The starting design was a 120-residue nanobody directed at LptC from Gemmatimonadota, a periplasmic protein of the lipopolysaccharide export transporter.

Target: MRHASRVVVMALAALGAACQNSAPPVPVASRTILPDSANQMMFGVRFNLADNGLRRAELFADTAYMYDENTRTELRKVNATFFKQGTGEKDATMTSLQATYNTRLGSMEGRGKVVVISADGRKLETPQLRYDPAKNEISSDSAFVMTEGRRRSEGIGFTSDPDLKTIRVFRNWKASGERVPIPKQ

Starting design: QVQLQESGGGSVQAGGSLRLSCVASGSIFFILRTDWYRQAPGKQRELVAGITSGGSTTYGDFVKGRFTISRDNAKNTVYLQMDSLKPEDTAVYYCAALAFDGGLTLDRYWGHGTQVTVSS

Here is the predicted structure of the unmutated complex.
Amino acid sequence: MRHASRVVVMALAALGAACQNSAPPVPVASRTILPDSANQMMFGVRFNLADNGLRRAELFADTAYMYDENTRTELRKVNATFFKQGTGEKDATMTSLQATYNTRLGSMEGRGKVVVISADGRKLETPQLRYDPAKNEISSDSAFVMTEGRRRSEGIGFTSDPDLKTIRVFRNWKASGERVPIPKQ
Amino acid sequence: QVQLQESGGGSVQAGGSLRLSCVASGSIFFILRTDWYRQAPGKQRELVAGITSGGSTTYGDFVKGRFTISRDNAKNTVYLQMDSLKPEDTAVYYCAALAFDGGLTLDRYWGHGTQVTVSS
């Protein structure tokens, strides 16, 4: 039923056609070349984010571009793990389409379909999220949706630990479902 | 994988000068930023100065123009020139670097520290 092997044989014959493909211009969607100032480009990078020796997060990105005399790093296809203080156990994960790392501040901003998933199953979605390793705090000024099982809540703007247990919502908090997370101080 | 070694510490009279050096070695792809911190007994570690790979500098407020950070890229060395030293500058001085190692992992690395003692 599966004929993938025959397609692989055709792909080997297409090695000659790859030479024909070397002339076309690079597709615009694959060109994230910022004007003239990128200092360096790296593939398959890892970031260890810590505060005073305390491990806070580990982040992987497919691509990194360094700008502004290496004070700003732009990342693509980001996957991060946040760690519990003192134990090294996973506290939450985050994914985003891109992120910015600020060398001077030691902070990170994720953008594009940001998803945070806590170890105990809370999920937060937002277009933009900042992480401060010194405070071990995620925050946003953007709209967000948080779910846990069948419960759903939303609002505009928040701060929280990465585990989403201590979320503080700035405006327009709404909740529905069987059980609502407690966002109060 | 990245190792930092401080040197140039010692004892000096108030008003004197010292020059600290921090040499980076090991499996280094690229150093983004190097900082000097200090820690006096019973006090928290505090930033003294920092310099980026591009030469941009920062200083702790207490420095008040007395210290100068600089870098020699060819030698992978960062210097802290400390002038007009005061007894309150007595501390262990630590070099720290934010760097990608040879495996493209960004991390912060610390030296072992060098003692600076300023007598009145």

Residues are numbered sequentially along each chain, without an antibody scheme. All structures and binding changes here are computational predictions, not observations.

The binder's CDR3 lay along a target strand, with L104 and L106 making backbone hydrogen bonds to target R46 and N48. Binder F100, L104 and L106 covered a largely hydrophobic patch of target M42, V45, F47 and Y101. CDR1 reached target Q40, M42, M66, N70 and T103, while CDR2 hydrogen-bonded to target N70.

## Round 1

F30S, G54R and T105R replaced residues that met target M66 and N70, grazed target E69, and lay against target R46, respectively. The predicted call was much worse than the start. No reliable pose emerged. Losing a hydrophobic ring and placing arginine beside arginine could both have contributed.

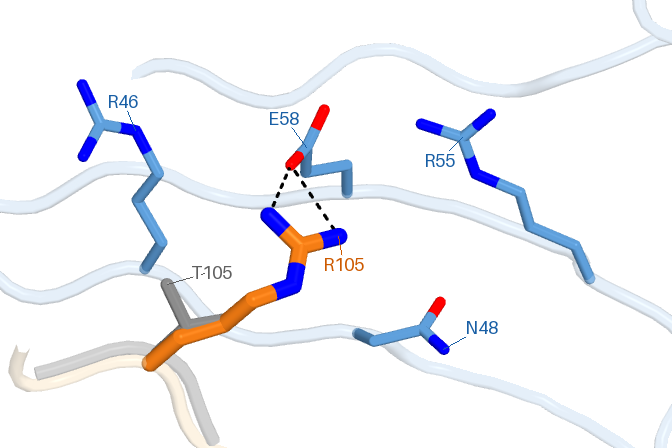
T105R near target R46 and N48, with the old side chain gray, the new one orange and target residues blue. Each close-up shows one of several predicted models, with close polar atoms joined by dashes; the text counts only contacts that most of the models share.

## Round 2

F29D, L98Y and F100I altered contacts with target Q40 and M42, target Y101, and target M42, V45 and F47, respectively. Predicted recognition of the target was far poorer. The variant could not be placed with confidence, perhaps because removing both phenylalanines uncovered the hydrophobic surface around target M42.

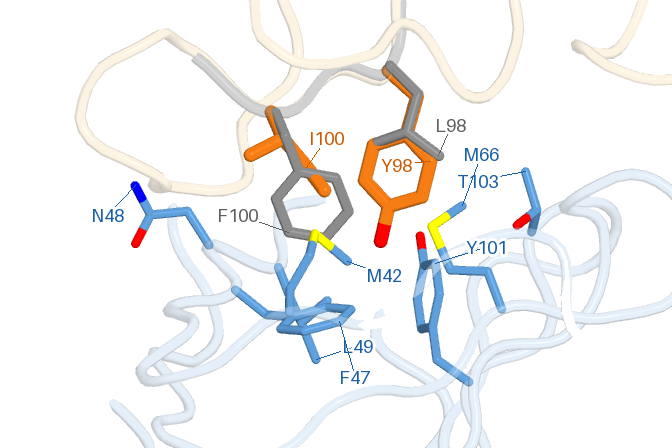
L98Y and F100I overlaid on the earlier pose, near target M42, F47 and Y101.

## Round 3

F30S returned with S56R and L104G. Binder F30 had touched target M66 and N70, S56 had brushed target R104, and L104 had covered target M42 and V45 while bonding to the R46 backbone. The variant was flagged as probably looser than the running best.

Binder R56 hydrogen-bonded to the backbone of target D68 and met E69 and T71. However, binder S30 kept no lasting contact and G104 only skimmed target R46. The lost hydrophobic contacts and backbone bond probably outweighed the gains.

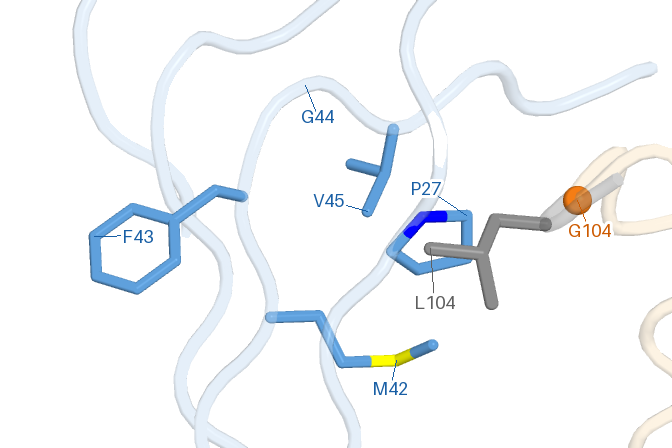
L104G near target M42 and V45.

## Round 4

R33P, T52H and L106Y changed a contact with target T103, a light touch on target E69 and T71, and the strand-pairing leucine against target F47 and Y101. The computed call was much worse. No dependable pose was found. Proline may have distorted CDR1, or the tyrosine hydroxyl may have suited the hydrophobic patch poorly.

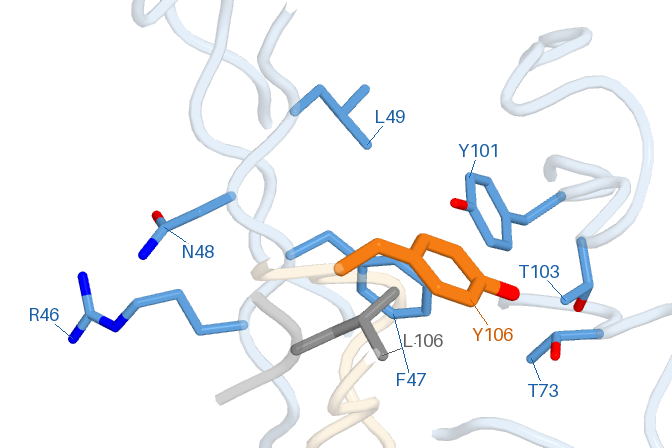
L106Y overlaid on the earlier pose, near target F47 and Y101.

## Round 5

Before S53D, S56I and T105A, binder S53 hydrogen-bonded to target N70, S56 grazed target R104, and T105 rested on target R46. In this variant, modelled recognition was far poorer. Its placement was uncertain, but aspartate near the target's acidic D68 and E69 was a plausible liability.

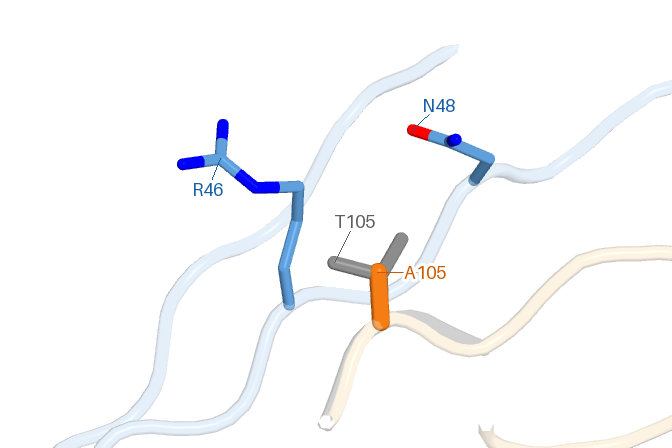
T105A overlaid on the earlier pose, beside target R46 and N48.

## Round 6

F30N, F100L and T105I replaced side chains facing target M66 and N70, the target's hydrophobic patch, and target R46, respectively. The prediction flagged much looser binding than the running best. No trustworthy pose resulted. As in round 2, an aliphatic residue may have covered the patch less well than binder F100, though neither round isolated that change.

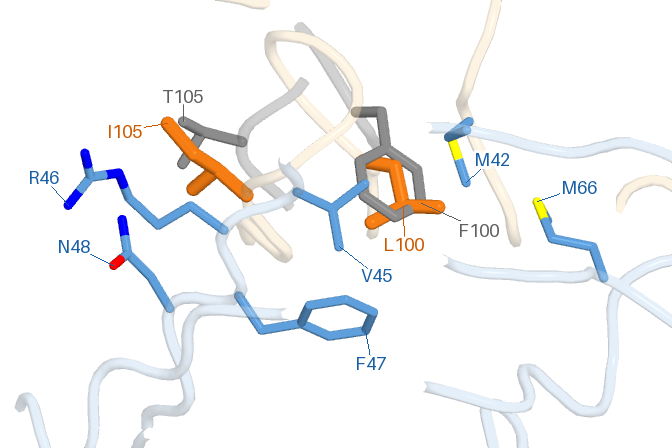
F100L and T105I overlaid on the earlier pose, near target M42, V45, R46 and F47.

## Round 7

L32H, S53H and L98W altered contacts with target M66 and T103, target N70, and target Y101, respectively. The predicted call was far worse. The model settled on no clear pose. Each substitution introduced a ring, so crowding was one possible cause.

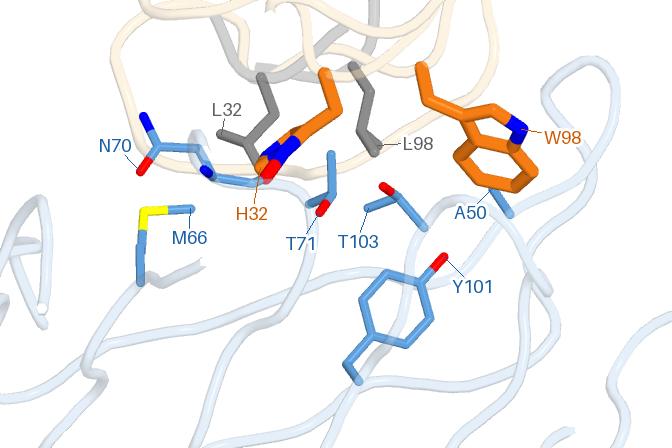
L32H and L98W near target M66, Y101 and T103.

## Round 8

L32K, S53D and L104P changed the residues against target M66 and T103, bonded to target N70, and paired with target R46, respectively. Recognition was computed to be much poorer. The pose was unresolved. Proline lacks a backbone NH and may have disrupted strand pairing, while lysine put a charge beside a methionine.

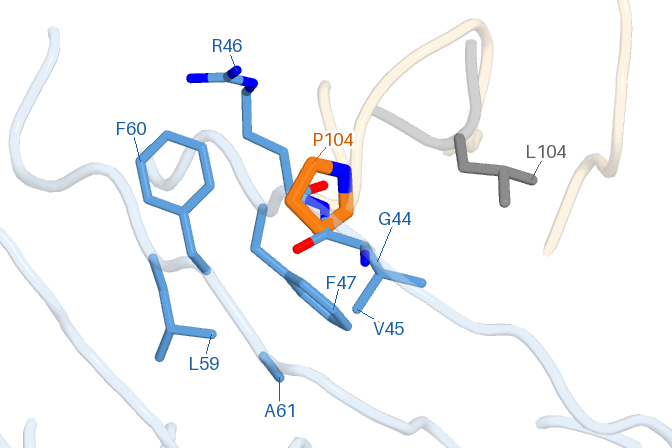
L104P overlaid on the earlier pose, near target V45, R46 and F47.

## Round 9

G54N and G102Y replaced glycines, the first just reaching target E69 and the second making no regular contact. The pair was flagged as probably tighter and became the running best.

Binder N54 rested against target E69 and T71, while Y102 remained uninvolved. Elsewhere, binder F30 gained target Q40 and M42, R33 bonded to the backbone of target R104, and S53 lost its bond to target N70. The added contacts may explain the gain, although Y102 could have helped indirectly by restraining CDR3.

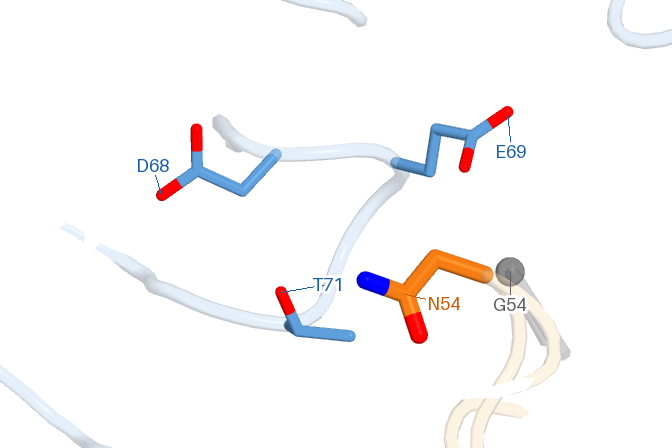
G54N near target E69 and T71, with the old binder overlaid on the new pose.

## Round 10

L32F, T52Y and G103E came next. Binder L32 lay against target M66 and T103, T52 now met target R104, and G103 had no stable contact. The computed call was far worse than the round 9 design.

Binder F32 added target N70, Y52 kept target R104, and E103 found no partner. The binder moved, its L98 reaching target T103 and its F30 leaving target Q40 and M42. The larger rings may have displaced it, but the contacts did not explain so large a drop.

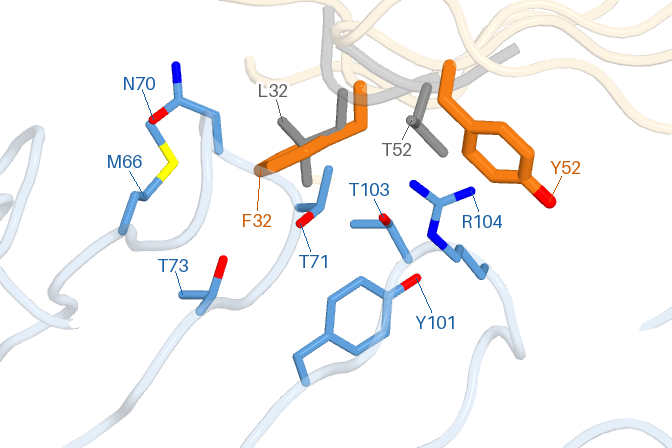
L32F and T52Y near target M66, N70, T103 and R104.

## Round 11

Before F30L, T52L and L106F, binder F30 spanned target Q40, M42, M66 and N70, T52 touched target R104, and L106 paired with the strand beside target F47 and Y101. Predicted recognition was better, and all three were carried forward.

Binder L30 kept only target M66, L52 added target T71, and F106 preserved the leucine's contacts. Binder S53 bonded to the backbone of target N70, while L32 lost target T103 and L98 lost target Y101. A closer CDR2 fit was a plausible source of the gain.

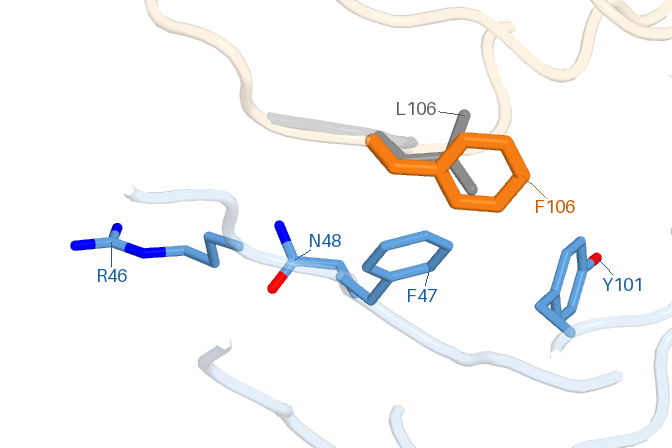
L106F near target R46, F47, N48 and Y101.

## Round 12

S53N and F106E replaced a serine by then bonded to the backbone of target E69 and N70, and the ring against target F47 and Y101. The variant was flagged as probably much looser than the running best. No credible pose emerged. Burying a carboxylate among aromatic rings was likely costly, and asparagine may have been too large for the serine's place.

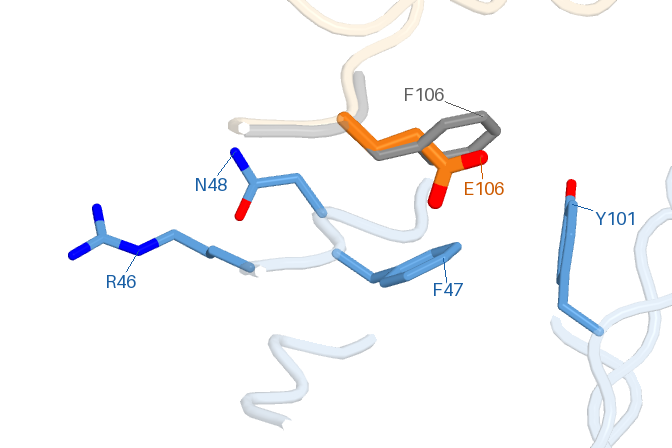
F106E overlaid on the earlier pose, near target F47 and Y101.

## Round 13

L52T, S56G and T105R changed a contact with target T71 and R104, a hydrogen bond to target R104, and a contact with target R46, respectively. The predicted call was worse. Binder T52 lost target T71, G56 fell out of contact, and R105 sat close to the similarly charged target R46. A weaker CDR2 grip and repulsion probably both contributed.

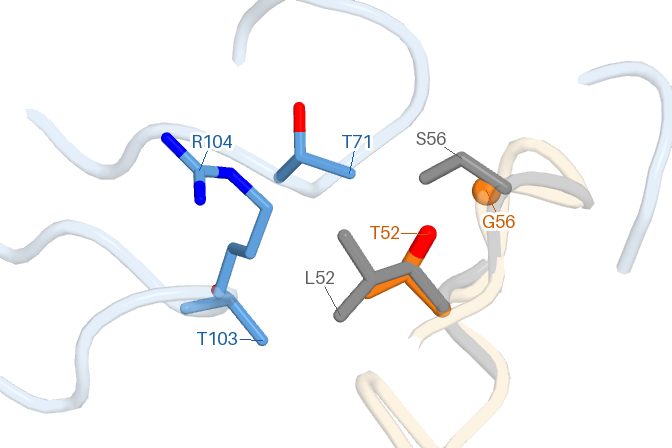
L52T and S56G near target T71 and R104.

## Round 14

F29R, L32I and F106L replaced residues against target M42, target M66, and target F47 and Y101, respectively. Modelled recognition was about the same, so the running best stood. Binder R29 still met target M42, I32 traded target M66 for T103, and L106 kept its backbone bonds and target F47 but lost Y101. The substitutions may have been individually mild or offsetting.

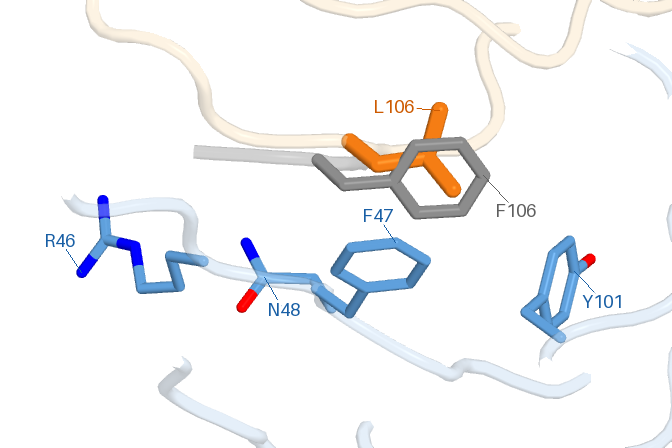
F106L near target R46, F47, N48 and Y101.

## Round 15

F29L, F106L and D107S altered contacts with target M42, target F47 and Y101, and target N48, respectively. The variant was flagged as probably tighter and became the running best.

Binder L29 only grazed target M42, L106 retained the phenylalanine's contacts, and S107 kept the hydrogen bond to target N48 with less surrounding contact. The binder settled differently, and its L98 regained target Y101. The smaller side chains may have allowed better seating, but none could be credited alone.

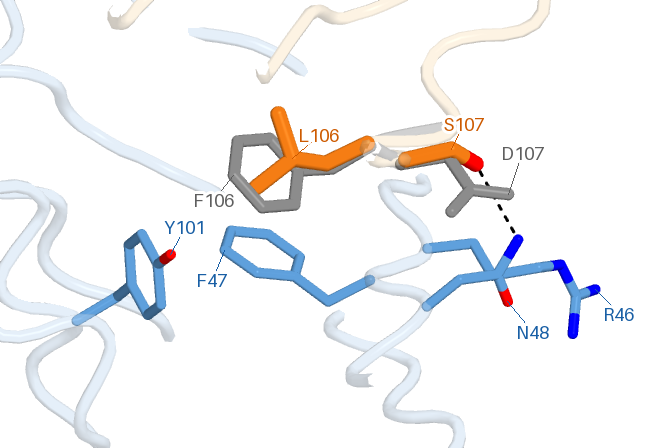
F106L and D107S near target F47, N48 and Y101.

## What the target favors

The round 15 design was the overall best, predicted to bind far better than the start through a confidently modelled interface. It carried F29L, F30L, T52L, G54N, G102Y and D107S, with position 106 back at leucine.

Final design: QVQLQESGGGSVQAGGSLRLSCVASGSILLILRTDWYRQAPGKQRELVAGILSNGSTTYGDFVKGRFTISRDNAKNTVYLQMDSLKPEDTAVYYCAALAFDYGLTLSRYWGHGTQVTVSS

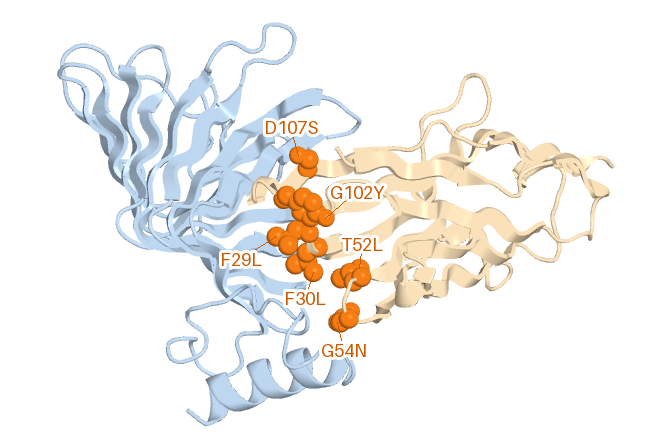
The final complex, with the target pale blue, the binder pale orange and side chains differing from the start as orange spheres.

The predictions favored a CDR3 paired with the backbone of target R46 and N48, with hydrophobic side chains over target M42, V45, F47 and Y101. That meant binder F100, leucine at 98 and 104, and leucine or phenylalanine at 106. Threonine suited binder 105, and serine at 107 sufficed to bond to target N48.

In CDR1, they favored leucine at 30 and 32 against target M66, and R33 bonded to the backbone of target T103 and R104. Binder position 29 appeared more tolerant. In CDR2, they favored L52 and N54 around target T71, with small hydrogen-bonding serines at 53 and 56.

Because substitutions always came in groups, the cautions are inferences. The predictions disfavored glycine or proline at binder 104, arginine at 105, glutamate or tyrosine at 106, small polar residues at 30, rings or lysine at 32, larger residues at 53 or 98, and loss of the ring at 100.